Side-chain swaps in a minibinder against a putative viral helicase

The binder covers a mostly helical surface on a putative helicase from a viral metagenome. Along this surface, nonpolar side chains lie between charged ones, and a short loop offers exposed backbone for hydrogen bonding. The binder is a three-helix design of 70 residues.

Target sequence, possibly a single domain of the protein: MRGIVVSPRAYKPTQMPRMWDEEMAVNHSIEAEEGVLGCLLLDWMQAEPEKVTRVMVSLKPKHFYREKNRWVYDACQALYKGGHPIDQVTVTHELEKQGKLEAVGGAAYLSHILSISTVPLNVEHYARIIRDCYNERRNGH

Starting binder sequence: SITEEDMERLIYIIRRLKALLQSPDANSEANKKQRRKLRKELAKIFSKLMKAAEDDDDEAAEKLLALLNQ

Computed backbone of the complex, before any changes:
Amino acid sequence: MRGIVVSPRAYKPTQMPRMWDEEMAVNHSIEAEEGVLGCLLLDWMQAEPEKVTRVMVSLKPKHFYREKNRWVYDACQALYKGGHPIDQVTVTHELEKQGKLEAVGGAAYLSHILSISTVPLNVEHYARIIRDCYNERRNGH
Amino acid sequence: SITEEDMERLIYIIRRLKALLQSPDANSEANKKQRRKLRKELAKIFSKLMKAAEDDDDEAAEKLLALLNQ
Repeated sequence: MRGIVVSPRAYKPTQMPRMWDEEMAVNHSIEAEEGVLGCLLLDWMQAEPEKVTRVMVSLKPKHFYREKNRWVYDACQALYKGGHPIDQVTVTHELEKQGKLEAVGGAAYLSHILSISTVPLNVEHYARIIRDCYNERRNGH
Repeated sequence: SITEEDMERLIYIIRRLKALLQSPDANSEANKKQRRKLRKELAKIFSKLMKAAEDDDDEAAEKLLALLNQ
């Protein structure tokens, strides 16, 4: 059932049914975003360095939906580019250096990610989900 | 710009890091020192790669990804 029926952007009813809003829900995955970040924060070298490098090459901060997740990932990439370990302490320091620590909610946000994550061993699966969601948002699905 | 030798060196460094992490002596000071050295070399090559990718030249990145999947 591949419809080419494209609703024009100008087609916006003044009253949107509540059910329609809920059914058009998700072009992002906070679970995937937290999954990638959790993997990187705990022990990026122990997540298999070739996988981490593949993620760092293919996943960019702009792919993240949540702005504070973009900033956390950007800090992870800055550390990786400097040859530094990535963990809660180093990422907190890098965010402070970039002037973004308060904006992400402080070190407590990183603790939150660690406290609610069972660290997934398949960081590349979550990274693919993030990229797919970004592409969906960009293409206006 | 990133060269074929840069790509080969990057692949070597990544494989070497994995071997060191999987070694029974992964926690030894010698192993940690070698991994720090390799991370610094990796960072230099990775920075060259990411500059190329910023200019929408994803060919080098795609080639690296293909080589890493072997």

At the start, the binder's first helix lies over target P49 and E50, its second runs past target Y80, K81 and the loop around G83, and its third meets target R54 and V57. Every structure and outcome here reflects how a computer model sees the interface, and none comes from an experiment. Each candidate is built from and compared with the reference, meaning the best design so far. Swaps are always in the binder.

Candidate 1. My guess, from the prediction, is that R39L greatly weakens binding. In the reference, this second-helix arginine rests against target W44 and G83 and hydrogen-bonds to the G83 backbone. With leucine, the model cannot place the binder reliably. Leucine is shorter and has no side-chain donor, so the loss of an anchor on the loop is a likely cause. R39 stays.

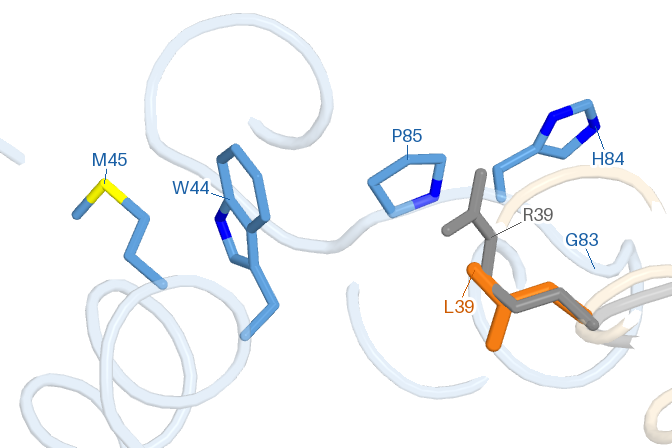
R39L beside target W44, G83 and P85, with the old side chain in gray, the new one in orange and target residues in blue. Throughout, dashed lines are the polar contacts of just the one model drawn; the text follows the consensus of the predictions, so the two can differ.

Candidate 2. The computed annotation for M50L is strongly affinity-reducing. The methionine, on the second helix, leans against target K81, and the leucine variant yields no trustworthy complex. Both residues are nonpolar, but methionine is slender and flexible while leucine branches, so shape may be what matters here. The swap is dropped.

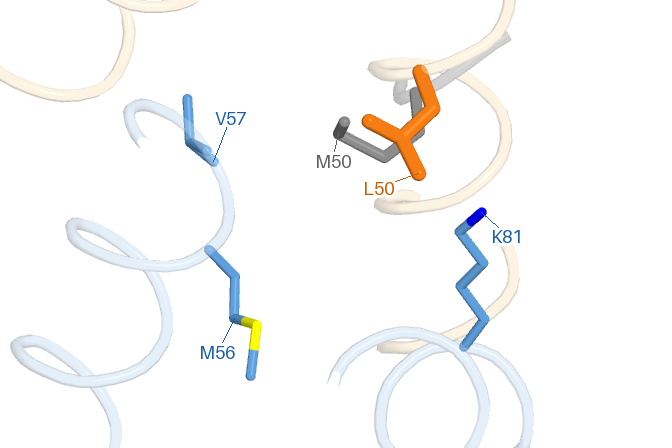
M50L with target M56, V57 and K81.

Candidate 3. The modelled grip of the L65I variant on the target neither tightens nor loosens appreciably. Leucine on the third helix touches target R54 and V57. Isoleucine keeps only R54, while binder N69 settles against that same arginine. The small loss and gain may offset each other, and the reference keeps L65.

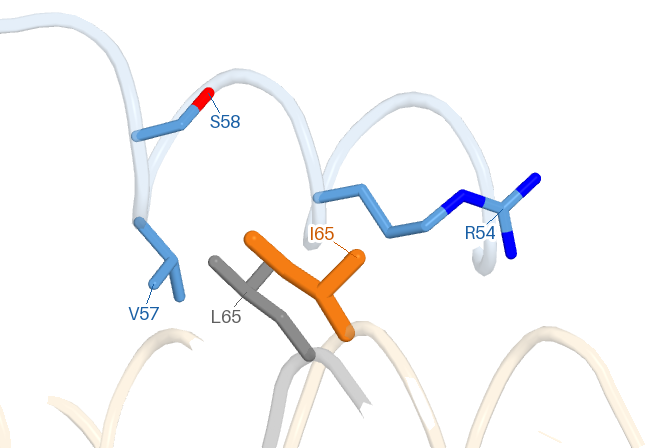
L65I with target R54, V57 and S58.

Candidate 4. With A61L applied, predicted binding is reduced. The third-helix alanine only grazes target V57. Leucine makes full contact with it, as does binder L64, but on the first helix L21 loses target P49. A local gain may thus be paid for elsewhere, although the contacts do not settle the cause. The swap is not kept.

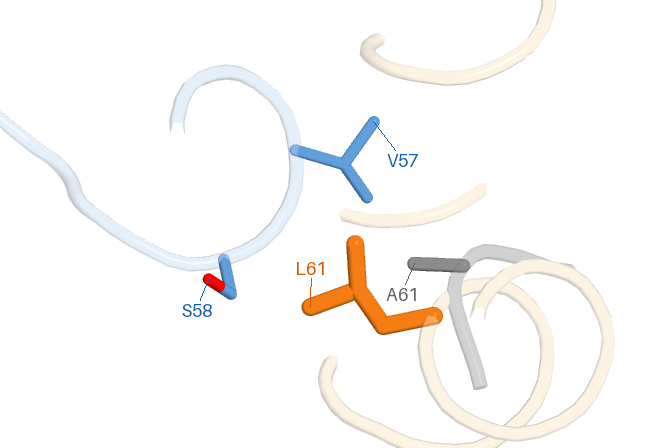
A61L with target V57 and S58.

Candidate 5. S47N modifies the second helix, and the binder's predicted affinity rises. Serine hardly reaches target K81, whereas asparagine lies against it and hydrogen-bonds to its backbone. Binder L64 also gains target V57, while binder A43 loses target G82. The longer side chain probably helps by delivering an amide to backbone that serine cannot bond with. This candidate becomes the reference.

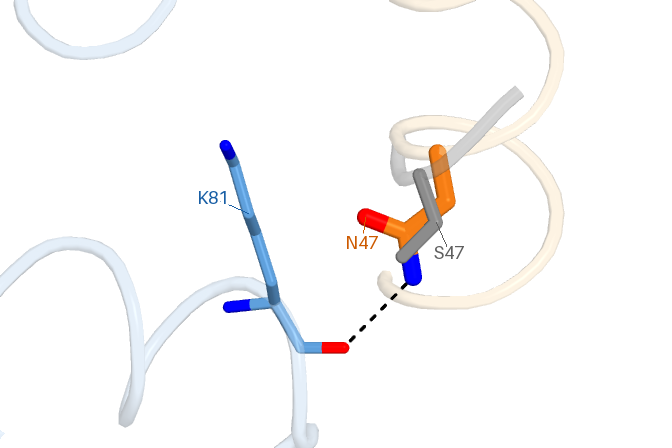
S47N with target K81.

Candidate 6. Going by the model, my guess is that L21E+F46Y+L65Y+L68F weakens binding. Y46 keeps the phenylalanine's contacts and adds hydrogen bonds to target Q77 and the M56 backbone. However, E21 leaves target Q46 and A47, and the new aromatics at 65 and 68 lose the leucines' hold around target R54. The binder shifts, bringing its M7 onto the target and pulling its I14 and L17 away. The new bonds apparently cannot offset these losses, though no single swap can be blamed. None is kept.

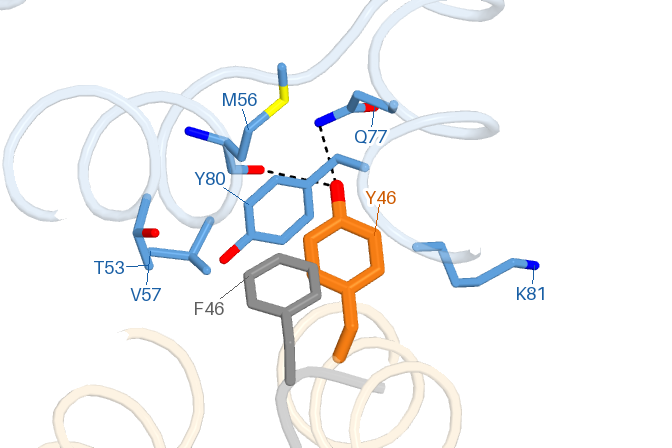
F46Y with target M56, V57, Q77, Y80 and K81.

Candidate 7. L21Y+K40D+A43K+L68V is annotated as affinity-reducing in the prediction. Y21 moves from target Q46 and A47 to M45 and P85, hydrogen-bonding to H84 and the G83 backbone. K43 touches target K81 as alanine did. D40 loses the lysine's bond to the target G82 backbone, and V68 loses target T53 and R54. The binder shifts much as in candidate 6. Both candidates replace L68, which hints that it helps seat the binder, but both also replace L21. The reference stands.

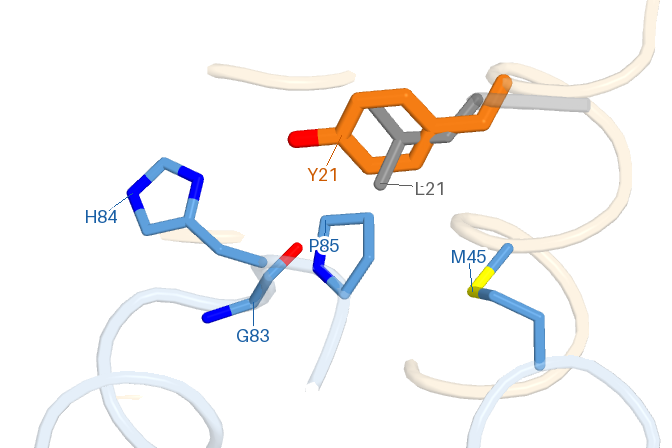
L21Y with target M45, G83, H84 and P85, the old binder overlaid on the new pose.

Candidate 8. The predicted grip of the K18F+A43T+F46I+L65F variant loosens sharply. No dependable placement emerges, so only the old contacts can guide us. The swaps remove binder K18's salt bridge to target E50 and the F46 ring that lies among target M56, V57, Y80 and K81. They also add bulk next to target K81 and R54. Any of these could contribute, and all are discarded.

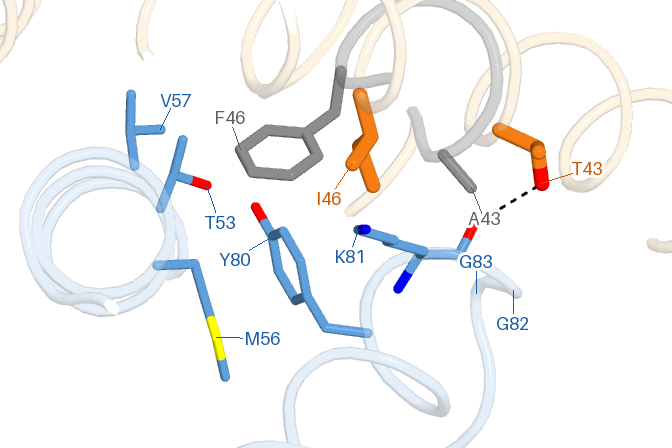
F46I+A43T with target M56, V57, Y80, K81 and G82.

Candidate 9. With L42M+N47R+A61T+L65M applied, computed binding is reduced. M42 retains target Y80, and R47 retains the backbone bond to target K81. T61 reaches target V57 and S58, while M65 keeps target R54 and trades V57 for S58. Binder A43 and M50 gain contacts too, so the contacts offer no clear explanation for the decline. The reference is unchanged.

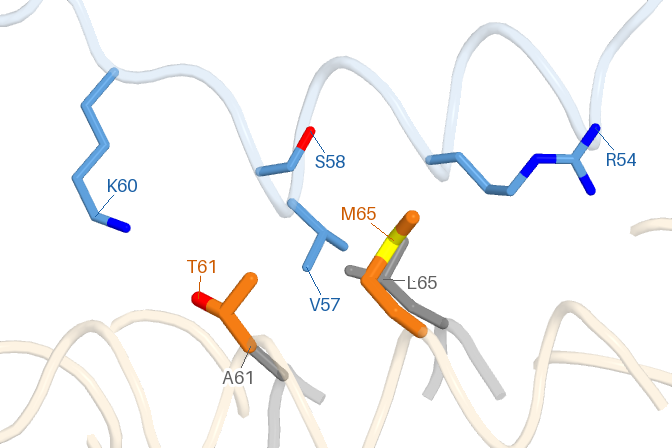
L65M+A61T with target R54, V57, S58 and K60.

Candidate 10. When the binder is modified through R39F, its predicted affinity falls steeply. In the current reference, arginine bonds to the target G83 backbone and rests on G83 and P85. With phenylalanine, the model finds no convincing arrangement. A ring offers ample surface but, like leucine, no donor, which supports the idea that this loop needs a polar partner. R39 remains.

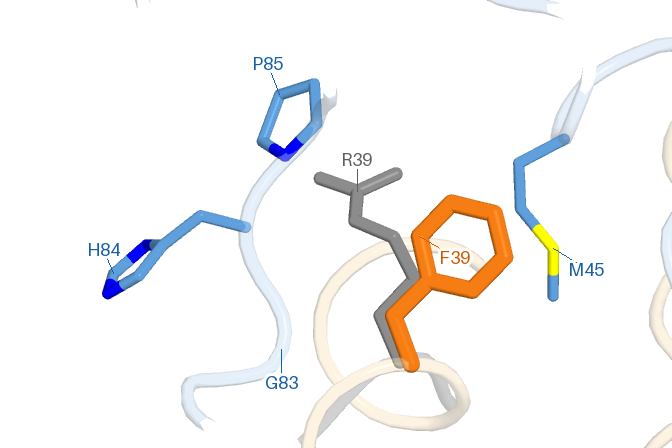
R39F with target M45, G83, H84 and P85.

Candidate 11. My reading of the prediction is that Q22L leaves binding essentially unchanged. Glutamine and leucine alike only brush target A47. This first-helix position seems too peripheral for a nonpolar side chain to bury useful surface, and the swap is not adopted.

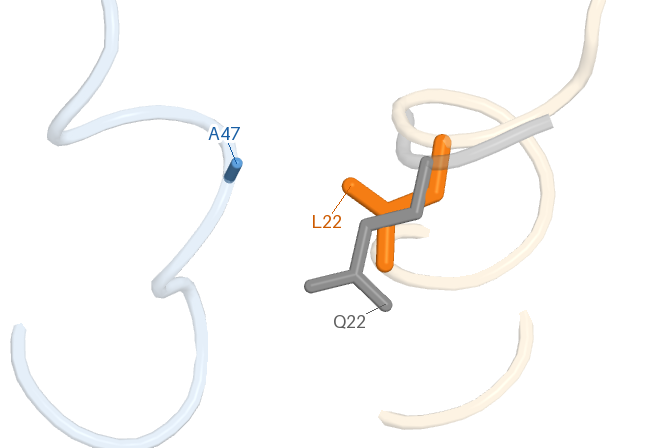
Q22L with target A47.

Candidate 12. The predicted annotation for F46L is strongly affinity-reducing. From the second helix, phenylalanine spans target M56, V57, Y80 and K81, and with leucine the binder's position becomes uncertain. The smaller side chain probably cannot fill the space that a flat ring occupies, so being nonpolar is not enough. F46 is retained.

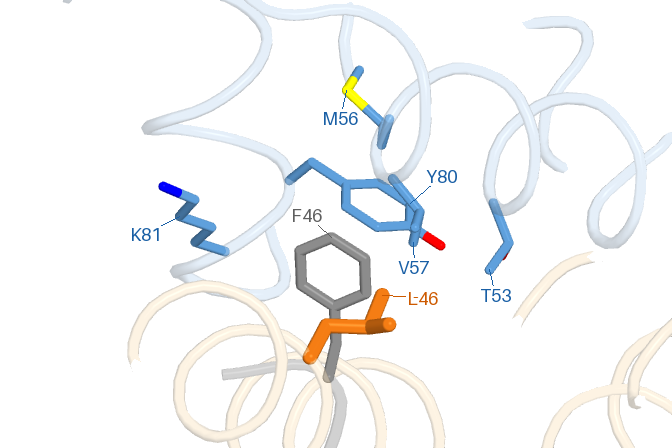
F46L with target T53, M56, V57, Y80 and K81.

Candidate 13. The computed grip of the L21Q variant stays about the same. Leucine touches target Q46 and A47. Glutamine keeps only Q46, to which binder R35 now forms a hydrogen bond. This edge of the interface appears to accept a neutral polar residue, but without an advantage the reference keeps L21.

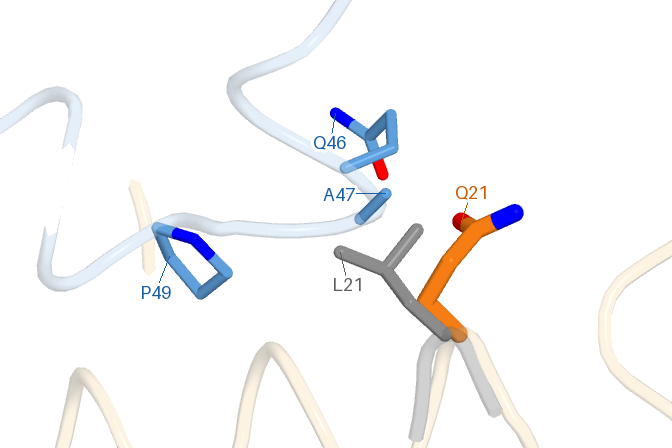
L21Q with target Q46, A47 and P49.

Candidate 14. With L21Q+R39F+F46W+L64Y applied, binding is expected to be greatly reduced. The model gives no reliable complex. L21Q was neutral alone, whereas R39F alone had a similarly large effect and could suffice to explain this one. We therefore learn little about the larger ring at 46, or about tyrosine where binder L64 touched target V57. Nothing carries forward.

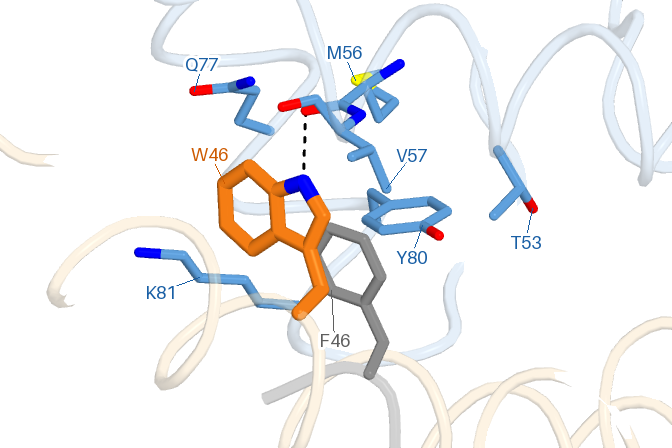
F46W with target M56, V57, Q77, Y80 and K81.

Candidate 15. K40Y alters the second helix, and modelled affinity holds roughly steady. Lysine hydrogen-bonds to the target G82 backbone, while tyrosine instead lies along target G82, G83 and H84. Binder L21 also trades target A47 for M45. Ring contact seems to compensate for the lost bond and no more, so K40 stays.

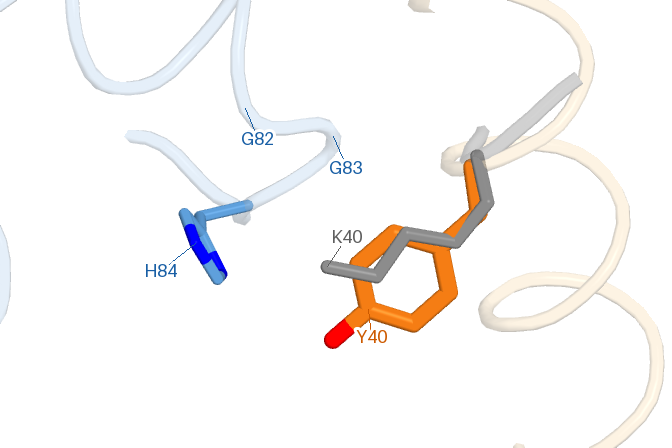
K40Y with target G82, G83 and H84.

Candidate 16. My guess from the modelling is that I14A+K18R+Q22R+N69D strengthens binding. On the first helix, A14 keeps target P49 and E50 but releases T53. R18 preserves the salt bridge to target E50 and exchanges contact with P49 for a bond to the A47 backbone, while R22 has no lasting partner. At the binder's far end, D69 turns a glancing contact with target R54 into a salt bridge, despite the like charge of target E124 nearby. Binder L17, A43 and L64 lose contacts. The new polar links plausibly outweigh the losses, but the credit cannot be divided. All four swaps enter the reference.

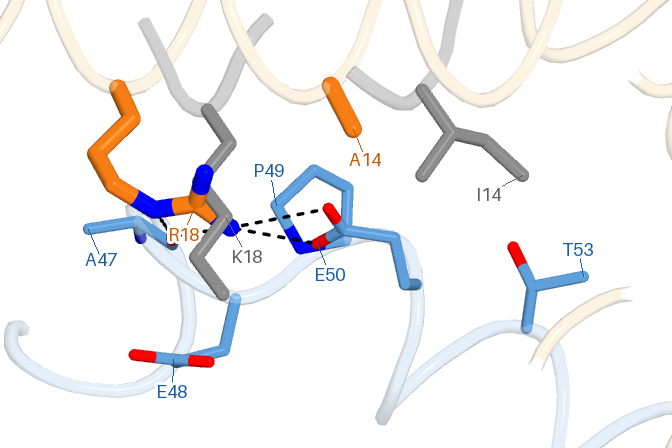
K18R+I14A with target A47, P49, E50 and T53.

Candidate 17. A61I earns a predicted annotation of affinity-enhancing. Alanine has no persistent target contact in this reference, and isoleucine only skims target V57, which hardly explains the gain. Leucine here was unfavorable in candidate 4, so the difference may lie in where the side chain branches or in the swaps adopted since. A61I joins the reference.

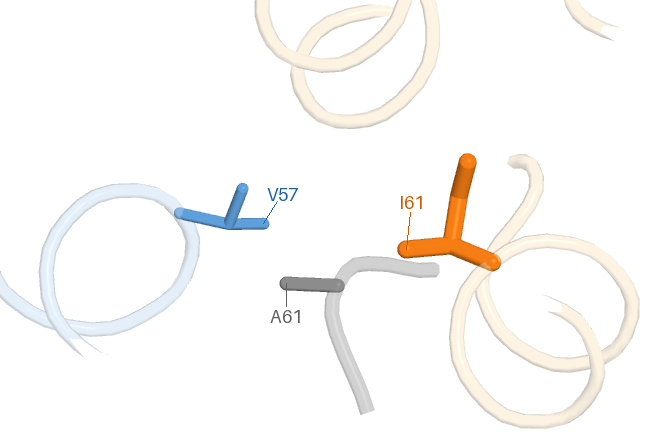
A61I with target V57, the old binder overlaid on the new pose.

Candidate 18. The predicted grip of the A14V+N47R+A53G+D69K variant loosens. V14 regains target T53, R47 keeps the bond to target K81, and G53 loses alanine's faint touch on target V57. K69 replaces the salt bridge to target R54 with a pairing of positive charges. Binder R15 gains a salt bridge to target E50, but binder R18 loses its backbone bond to target A47. The charge reversal and a helix-loosening glycine are reasonable suspects, though neither is tested alone. The set is dropped.

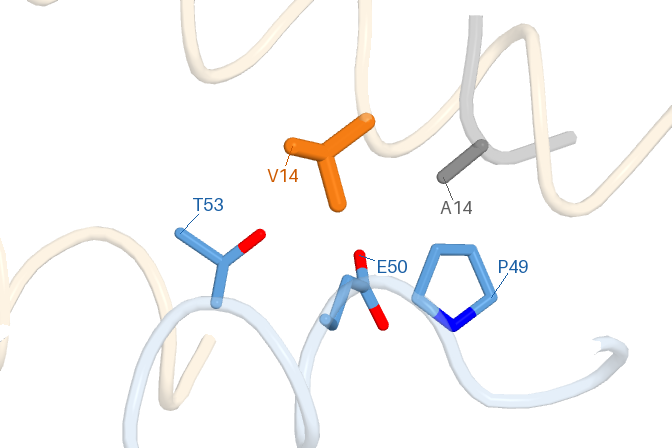
A14V with target P49, E50 and T53.

Candidate 19. A14K changes the first helix, and computed affinity falls sharply. Alanine sits against target P49 and E50. Lysine keeps only E50 and forms no salt bridge with it. Elsewhere, binder D56 pairs with target K60 and K62, and binder I61 meets target S58, without rescuing the outcome. A long, charged side chain probably fits poorly where the helix covers the proline. A14 stays.

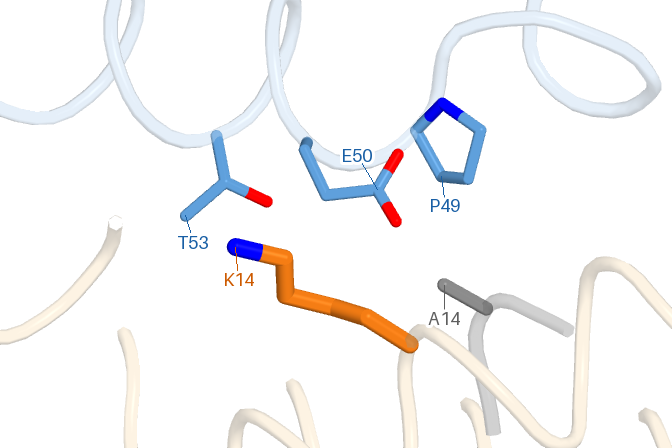
A14K with target P49, E50 and T53.

The best design overall is candidate 17, which carries I14A+K18R+Q22R+S47N+A61I+N69D. It is predicted to bind far better than the starting design, and its interface is modelled with confidence.

Final binder sequence: SITEEDMERLIYIARRLRALLRSPDANSEANKKQRRKLRKELAKIFNKLMKAAEDDDDEAIEKLLALLDQ

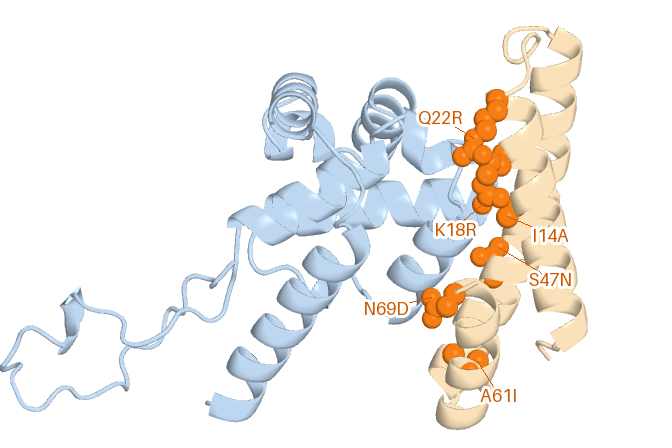
The final complex, with the target in pale blue, the binder in pale orange and the side chains that differ from the start as orange spheres.

For this target, the predictions favor a nonpolar center flanked by hydrogen bonds and matched charges. At the center, binder F46 spreads its ring across target T53, M56, V57, Y80 and K81, and M50 lies against target V57. Leucine is a poor substitute for either. Binder L42 covers target Y80, while L65 and L68 hold the stretch around target R54. Isoleucine is favored at binder position 61, at least in this final setting.

Around that center, the predictions favor donors facing the target's backbone: binder R39 for target G83 and binder N47 for target K81. They also favor arginine at 18 opposite target E50 and aspartate at 69 opposite target R54, although these arrived together with alanine at 14 and arginine at 22. The rim positions 21, 22 and 40 tolerate some swaps without predicted benefit. The changes to avoid are a nonpolar residue at 39, lysine at 14 and, more tentatively, replacing L68 or putting a positive charge at 69. Extra contacts alone are a poor guide, since several candidates gain them and are still predicted to bind more weakly.